Researcher: The target is an AraC-like DNA-binding protein from Roseimicrobium, possibly just one domain of it. The site is a largely helical surface with aromatic and charged side chains, and the binder is an antibody Fv.

Target sequence: MSNRHPSQIPPAQRVAELIESSLENPPSLRALAQEVNMTPFQLSRLFRRYHGETIPGYIRRLRMARAASMLIKSNMMIGQISHAVGYQSLGAFVRGFTREIGKTPSVYRRETRANREKSGVLGLVAAWMHELCFPVMDVMKLCC

Starting Fv: VH: EVQLVESGGGLVQPGGSLRLSCAASGFNFFIYIMHWVRQAPGKGLEWVAAINAFNGNTYYADSVKGRFTISADTSKNTAYLQMNSLRAEDTAVYYCSRYSSSTGLAVWGQGTLVTVSS VL: DIQMTQSPSSLSASVGDRVTITCRASQDVYGYFAWYQQKPGKAPKLLIYSATNLQSGVPSRFSGSRSGTDFTLTISSLQPEDFATYYCQQLDDGRLTFGQGTKVEIK

Backbone model:
Amino acid sequence: MSNRHPSQIPPAQRVAELIESSLENPPSLRALAQEVNMTPFQLSRLFRRYHGETIPGYIRRLRMARAASMLIKSNMMIGQISHAVGYQSLGAFVRGFTREIGKTPSVYRRETRANREKSGVLGLVAAWMHELCFPVMDVMKLCC
Amino acid sequence: EVQLVESGGGLVQPGGSLRLSCAASGFNFFIYIMHWVRQAPGKGLEWVAAINAFNGNTYYADSVKGRFTISADTSKNTAYLQMNSLRAEDTAVYYCSRYSSSTGLAVWGQGTLVTVSS
Amino acid sequence: DIQMTQSPSSLSASVGDRVTITCRASQDVYGYFAWYQQKPGKAPKLLIYSATNLQSGVPSRFSGSRSGTDFTLTISSLQPEDFATYYCQQLDDGRLTFGQGTKVEIK
């Protein structure tokens, strides 16, 4: 919404914003460096220094984070999610996700949804047990 | 809603240990670098440690290096600060905060008090 | 290592005054620089990020500026709720450094 002057923001922050806005097909390192009037080497060094990771690493991290969110919040097929976050190969996506997250995308979705259902079931059980442990006597809570 | 909640503070003797937790909700934990910042009574802010949970990189202030260990469990959306060999000068309110390259430290927890005294 | 020199350490001002707080970094931090407000008993609150950008929800009387390694926080017309301690902060190579703080007292 607000129009910021590009020359007033930190160069690596400007690059990060460009990557985020086109995560499925981000500009090349050369193109990013041109946007901030740096060599690719200068930009790479600056980005590591002020963002704590390499530009390719940042892209991978954002893609995995977006994919993880989409796995939980939608019923999109794994292949659709892979494409939406910028992978050309489902296999590469699955390998990358598994390496970074520790679970395959399908296992991650299933287990995270199961944990949500268990939390809901536990909440219902807790409410049911709470009703059974009705505190009508000050001296004892034998039913709890 | 985006929240950070610290816990695990308390009273501990010099040389003791405590483990602080920072539970995050409302956002994907590994988009951000998580930081611990402390404030001794009547004093200014002092950065303590940071972790990028995605790549495992950790960073420590010289004053705590070798005694404190920052870690994260992305499945629980929680960062931890293991504090060993505690000293009186470690007495402080400990805040966690998330860092974003776009906004800096925009989200803070309420803090948890650690008191190191005999 | 980057060192931060924040000044003044404290000041007293009247409602309506223009207040200026400065920080000098010992080397260029490329605008990775922020200003925070902290009231007693509360967590810090981000005011300015990227040296000059006003955080959402922060009143427009707050502004930040940068000249080389000199950074300035300005409150154009001090209000009673602006009684607080202000900290500058920089980021370098994964490490943060805060300034020593400026306590603003309203008289």
């Amino acid at each position: 919404m607000s129009n910021r002057h590009p020359s007033q923001i930190p160069p690596a922050q400007r690059v990060a914003e460009l990557i985020e806005s086109s995560l499925e097909n981000p500009p090349s390192l050369r193109a990013l460096a041109q946007e901030v009037n740096m060599t690719p080497f200068q930009l790479s060094r600056l980005f590591r220094r002020y963002h704590g990771e390499t530009i390719p690493g940042y892209i991978r991290r954002l893609r995995m984070a977006r994919a993880a969110s989409m796995l939980i919040k939608s019923n999109m097929m794994i292949g659709q999610i892979s494409h939406a976050v910028g992978y050309q190969s489902l296999g590469a996506f699955v390998r990358g996700f598994t390496r970074e997250i520790g679970k395959t995308p399908s296992v991650y979705r299933r287990e995270t949804r199961a944990n949500r259902e268990k939390s809901g079931v536990l909440g219902l059980v807790a409410a049911w047990m709470h009703e059974l442990c009705f505190p009508v006597m000050d001296v004892m809570k034998l039913c709890c | 809603e985006v929240q950070l909640v610290e816990s695990g503070g308390g009273l501990v003797q010099p040389g003791g240990s405590l483990r602080l937790s920072c539970a995050a909700s409302g956002f994907n934990f590994f988009i951000y670098i998580m930081h611990w910042v402390r404030q001794a009574p009547g004093k200014g802010l002092e950065w303590v440690a940071a972790i990028n949970a995605f790549n495992g990189n950790t960073y420590y202030a010289d004053s705590v290096k070798g005694r404190f260990t920052i870690s994260a469990d992305t499945s629980k959306n929680t960062a931890y600060l293991q504090m060993n060999s505690l000293r009186a000068e470690d007495t402080a309110v400990y805040y966690c905060s998330r860092y974003s390259s776009s906004t800096g430290l925009a989200v803070w927890g309420q803090g948890t008090l650690v008191t190191v005294s005999s | 290592d980057i060192q931060m020199t924040q000044s003044p350490s404290s000041l007293s001002a009247s409602v309506g005054d223009r207040v200026t707080i400065t920080c000098r970094a010992s080397q260029d931090v490329y605008g990775y620089f922020a200003w925070y407000q902290q009231k007693p008993g509360k967590a810090p609150k981000l005011l300015i990020y990227s040296a000059t950008n006003l955080q959402s929800g922060v009143p427009s009387r707050f502004s930040g500026s940068r000249s080389g390694t000199d950074f300035t926080l300005t409150i154009s017309s001090l209000q009673p709720e602006d009684f607080a301690t202000y900290y500058c902060q920089q980021l370098d190579d994964g490490r943060l450094t805060f300034g020593q703080g400026t306590k603003v007292e309203i008289k």

How do they meet?

Modeller: All structures and binding outcomes here are computed rather than measured. Numbering is sequential along each chain; binder residues carry VH or VL, and unlabelled ones are the target's. VH sits against Arg61, Ala65 and Ile101 and reaches His51, while VL covers Pro10 to Gln13 and Arg49 to His51.

Researcher: What happens with VH Phe54 to Tyr and VL Tyr32 to Met?

Modeller: Predicted binding is much weaker. VH Phe54 lies against Arg60, Arg61 and Glu100, while VL Tyr32 touches Pro10, Ala12, Tyr50 and His51 and hydrogen-bonds to His51 and the Gln13 backbone. The mutant has no reliable pose, so either change could be responsible.

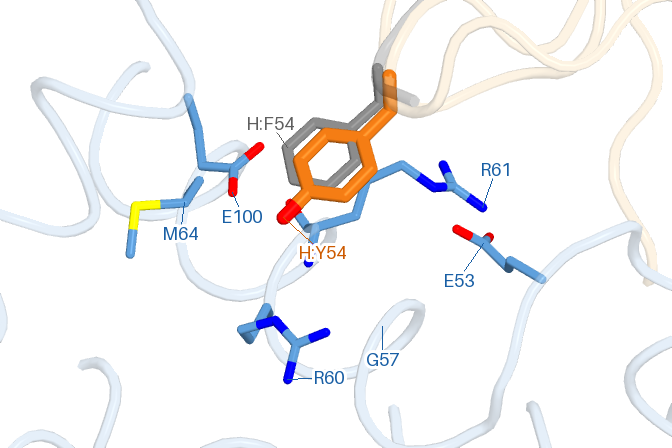
VH Phe54 to Tyr near Arg60, Arg61 and Glu100, with the old side chain gray, the new one orange and target residues blue. Dashes in these pictures mark polar contacts in a single prediction; only those that persist from model to model count as bonds in the text.

Researcher: And VL Tyr30 to Arg with VL Asp93 to Ser?

Modeller: That pair is expected to hurt. VL Tyr30 rests on Leu46 and Tyr50, and VL Asp93 makes a backbone-to-backbone hydrogen bond with Arg49. The mutant cannot be placed confidently, but a positive charge may suit that hydrophobic patch poorly.

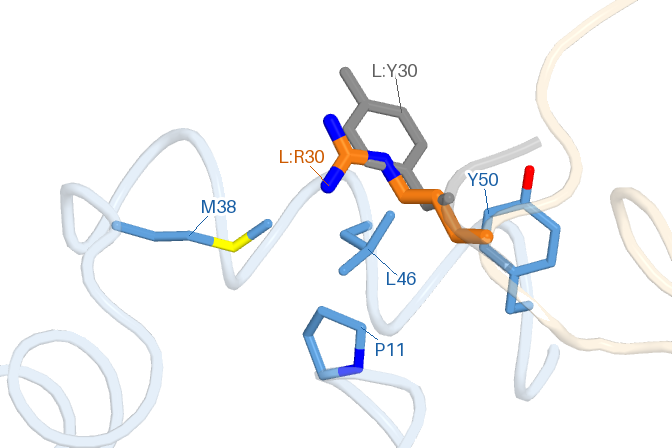
VL Tyr30 to Arg beside Pro11, Leu46 and Tyr50.

Researcher: What about VH Phe30 to Tyr, VL Val29 to Ile and VL Gly94 to Ile?

Modeller: They are predicted to be strongly deleterious. VH Phe30 contacts Ile101, while VL Val29 and VL Gly94 only graze Tyr50 and Arg49, respectively. Every replacement adds bulk, so crowding is possible, but there is no dependable pose to show it.

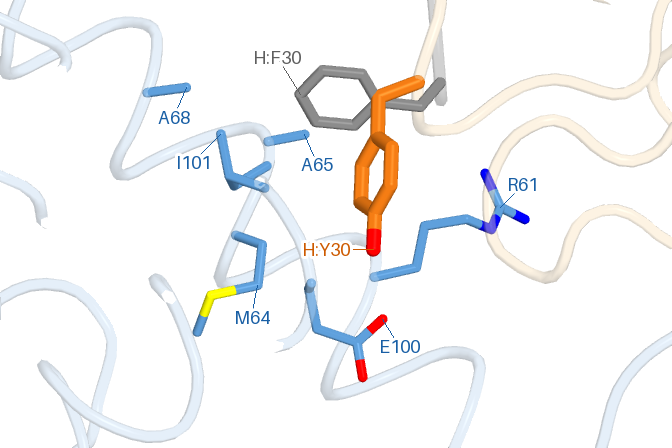
VH Phe30 to Tyr near Ala65, Ala68 and Ile101.

Researcher: How does VL Asn53 to Tyr fare?

Modeller: It is predicted to be neutral, so the starting design remains the incumbent. The asparagine just brushes Arg4, whereas the ring lies against Arg4 and Ile9. VH Ile31 gains packing on Arg61, and VL Tyr32 loses Ala12. Covering more of the target's N-terminal segment seems to bring no net gain.

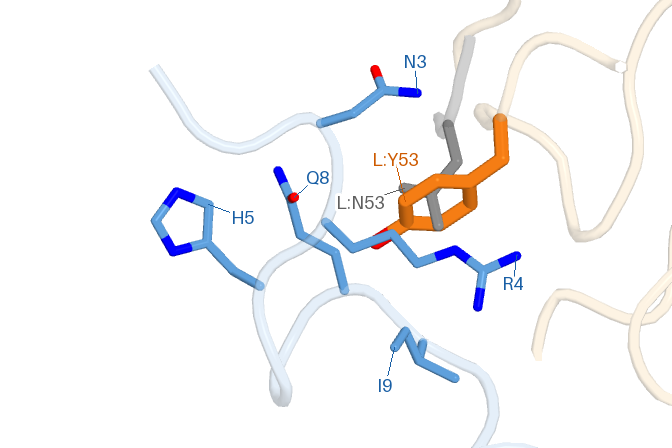
VL Asn53 to Tyr beside Arg4 and Ile9.

Researcher: What of VH Ser101 to Ala with VL Tyr32 to Pro?

Modeller: Predicted binding is stronger, and this becomes the incumbent. Both residues give up hydrogen bonds to His51 but still lie against it, and the pose shifts. VH Ala101 also reaches Tyr58 and bonds to Gln13 through its backbone, while VL Pro32 nestles against Gln13 and Tyr50. VH Ile33 picks up Arg61, although VL Asp92 loses its hydrogen bond to Tyr50. Compact nonpolar side chains may fit these rings better, but neither mutation can be credited alone.

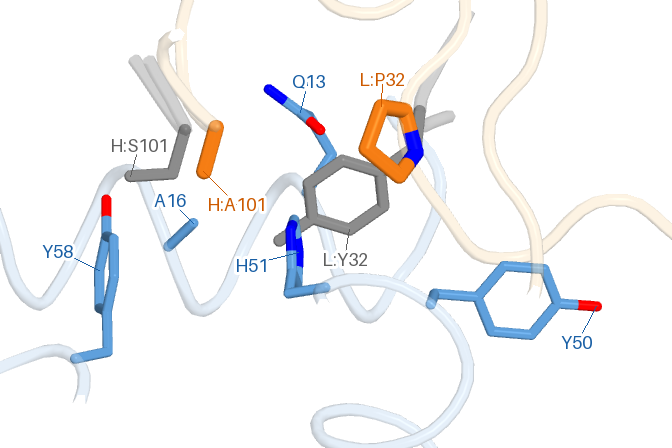
VL Tyr32 to Pro and VH Ser101 to Ala around Gln13, Tyr50, His51 and Tyr58.

Researcher: And VH Asn55 to Tyr with VL Tyr30 to Gln?

Modeller: The pair is expected to help, and both carry forward. VH Asn55 only skims Gly52 and Glu53; the tyrosine lies on Gly57 and Arg61 and hydrogen-bonds to Arg60 and the Gly57 backbone. Glycine leaves room for a ring to approach the helix, which may favor this fit. VL Gln30 keeps its predecessor's contacts with Pro11, Ala12, Leu46 and Tyr50, adding a backbone hydrogen bond to Tyr50. Meanwhile, VH Phe54 loses Arg60.

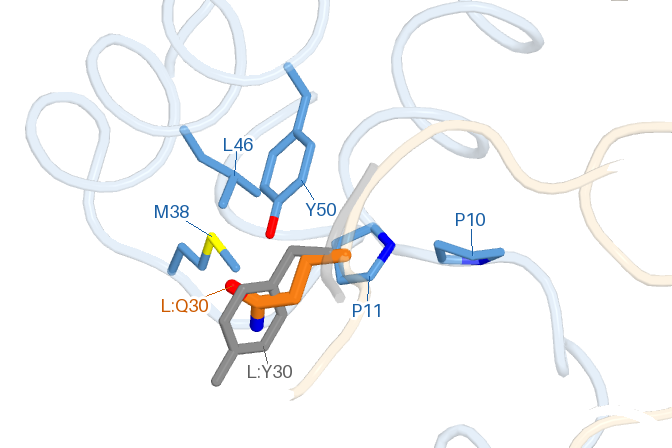
VL Tyr30 to Gln among Pro11, Leu46 and Tyr50.

Researcher: What comes of VH Phe27 to Leu, VH Phe54 to Leu and VL Pro32 to Gln?

Modeller: They are expected to hurt badly. VH Phe27 has no stable target contact, but VH Phe54 covers Arg61, Met64 and Glu100, and VL Pro32 fits against Tyr50 and His51. No trustworthy pose emerges. Losing the flat ring at VH 54 or the rigid proline could each be costly.

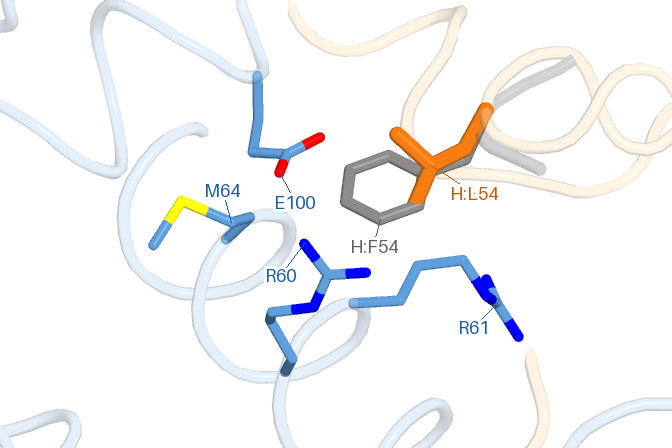
VH Phe54 to Leu near Arg61, Met64 and Glu100.

Researcher: How about VH Tyr59 to Leu with VL Ser50 to Phe?

Modeller: Predicted binding is far weaker. VH Tyr59 merely grazes Gly52, while VL Ser50 hydrogen-bonds to Gln13 and Glu17. Phenylalanine cannot supply those bonds and may be too large there, though the mutant's pose is too uncertain to tell.

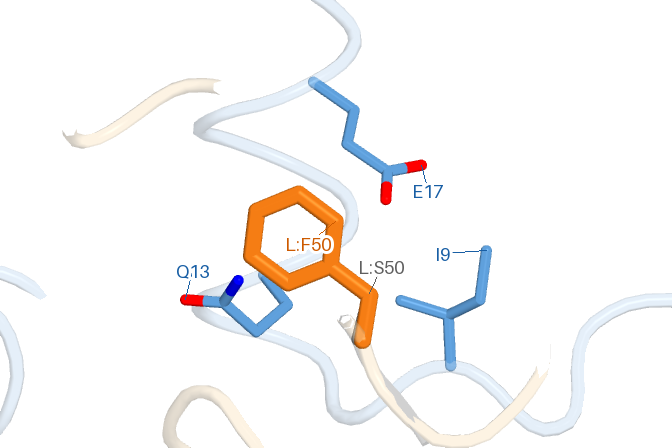
VL Ser50 to Phe beside Ile9, Gln13 and Glu17.

Researcher: And VH Ile31 to Asp, VH Tyr59 to Trp and VL Val29 to Leu?

Modeller: The combination is predicted to be highly deleterious. VH Asp31 retains the backbone bond to Arg61 and the packing on Ala65, while VH Trp59 and VL Leu29 press more closely on Gly52 and Tyr50, respectively. The contacts do not explain the loss; burying a charge against Ala65 is one possibility.

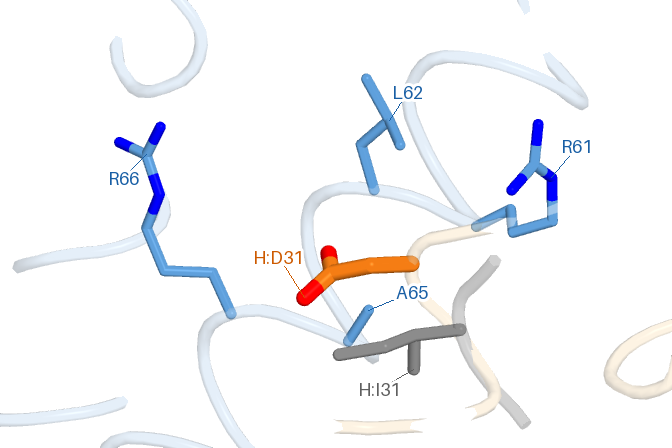
VH Ile31 to Asp near Arg61, Leu62 and Ala65.

Researcher: What do VH Gly26 to Phe and VH Tyr59 to His do?

Modeller: Predicted binding weakens. VH Phe26 reaches Arg116, outside the main site, where glycine has no steady contact. VH His59 loses the light touch on Gly52, and VL Gln30 loses its backbone bond to Tyr50. The peripheral gain apparently does not compensate.

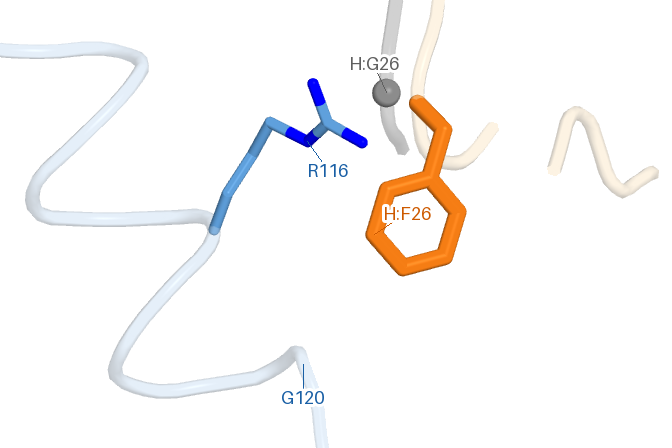
VH Gly26 to Phe near Arg116 and Gly120.

Researcher: What about VL Asp93 to Asn?

Modeller: It is predicted to be beneficial and joins the incumbent. The backbone bond with Arg49 persists, and VL Arg66, in the framework, gains contact with Pro10. The aspartate makes no salt bridge, so its charge may be a burden that a similarly shaped amide avoids. The contacts alone say little about why.

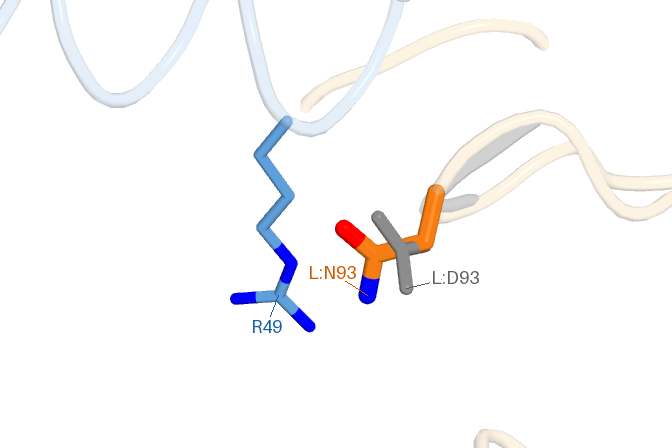
VL Asp93 to Asn beside Arg49.

Researcher: And VL Val29 to His, VL Ser50 to Ala and VL Leu91 to Trp?

Modeller: Together they are expected to hurt. VL His29 and VL Trp91 both press on Tyr50, which their predecessors hardly touch, while VL Gln30 loses its packing there and VL Asp28 its backbone bond. VL Ala50 gives up the hydrogen bond to Gln13. The larger rings may be displacing useful neighbors.

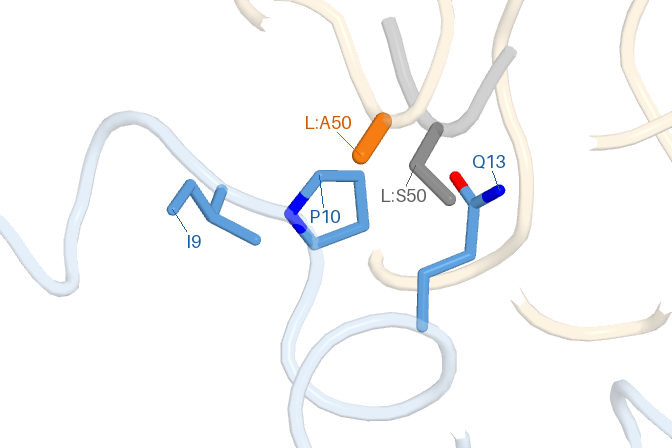
VL Ser50 to Ala near Ile9, Pro10 and Gln13.

Researcher: How do VH Ile31 to Gln, VH Ile33 to Trp and VL Asn53 to Ser fare?

Modeller: Predicted binding is stronger, and all three enter the incumbent. VH Gln31 keeps Arg61 and Ala65 but loses Met64. VH Trp33 trades packing on Arg61 for packing on Gly52 and a hydrogen bond to Glu53, a pairing that suits indole's flat face and NH donor. VL Ser53 gives up a bond to Glu17. VH Asn28 and VH Phe30 gain hydrogen bonds to Ala65 and Arg61, respectively, so the benefit may be spread along the loop.

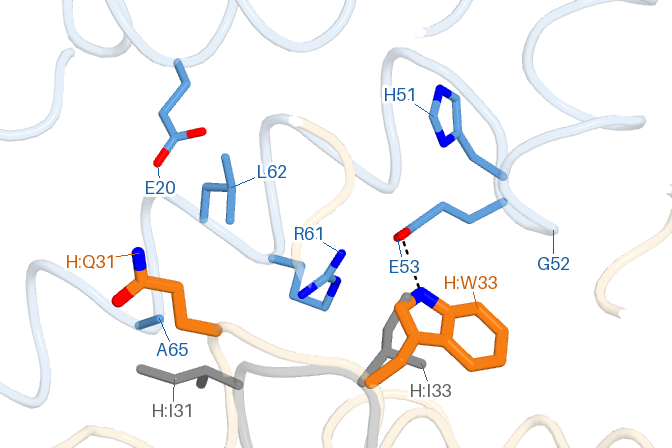
VH Ile31 to Gln and VH Ile33 to Trp near Gly52, Glu53, Arg61 and Ala65.

Researcher: And VL Asp28 to Leu with VL Ser50 to Ala?

Modeller: Predicted binding is essentially unchanged, and the incumbent stays. Either residue at VL 28 only brushes Tyr50. VL Ala50 still touches Gln13 but loses Ile9 and the hydrogen bonds to Gln13 and Glu17. Those bonds seem dispensable, which suggests the earlier loss with this alanine owes more to its companions.

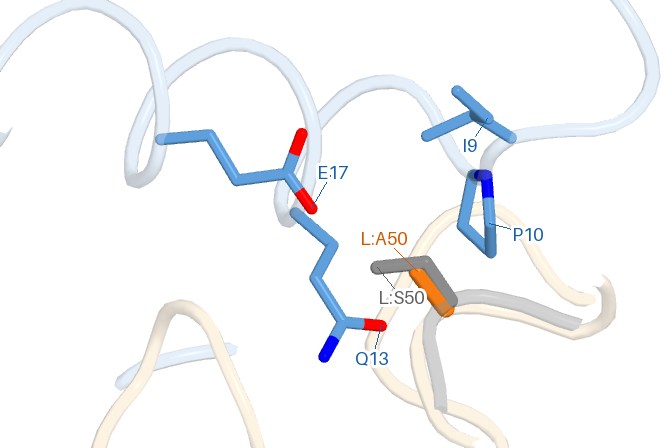
VL Ser50 to Ala beside Ile9, Gln13 and Glu17.

Researcher: Which design comes out best?

Modeller: The incumbent, with VH Gln31, Trp33, Tyr55 and Ala101, and VL Gln30, Pro32, Ser53 and Asn93. Its predicted binding is far stronger than the starting design's, and its interface is confidently modelled.

Final Fv: VH: EVQLVESGGGLVQPGGSLRLSCAASGFNFFQYWMHWVRQAPGKGLEWVAAINAFYGNTYYADSVKGRFTISADTSKNTAYLQMNSLRAEDTAVYYCSRYSASTGLAVWGQGTLVTVSS VL: DIQMTQSPSSLSASVGDRVTITCRASQDVQGPFAWYQQKPGKAPKLLIYSATSLQSGVPSRFSGSRSGTDFTLTISSLQPEDFATYYCQQLDNGRLTFGQGTKVEIK

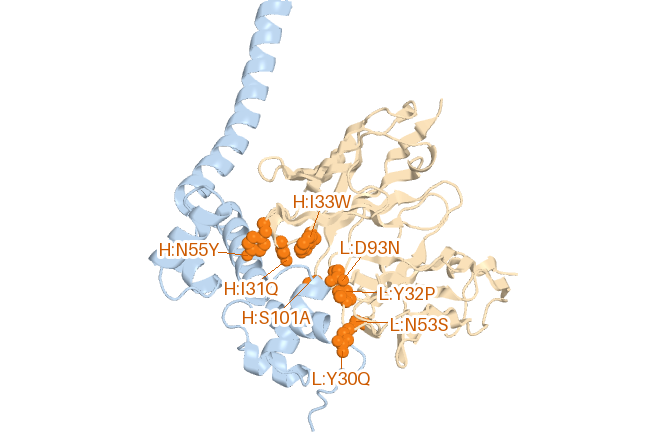
The final complex, with the target pale blue, the binder pale orange and side chains that differ from the start as orange spheres.

Researcher: What does this target want from a binder?

Modeller: The predictions favor aromatics along the surface from Gly52 to Ile101: VH Trp33 at Gly52 and Glu53, VH Tyr55 at Gly57 and Arg60, VH Phe54 over Arg61 and Met64, and VH Phe30 on Ala65 and Ile101. Around His51, they favor the compact VH Ala101 and VL Pro32. Uncharged amides suit VH 31, VL 30 and VL 93, where the backbone makes the hydrogen bonds, while VL Asp92 supplies a salt bridge to Arg49. VL 50 appears to need only a small side chain.

They disfavor extra bulk at VL 29, 50, 91 and 94, new charges at VL 30 or VH 31, and replacing VH Phe54 or VH Tyr59. Each warning comes from combined mutations, so blame at any single position remains tentative.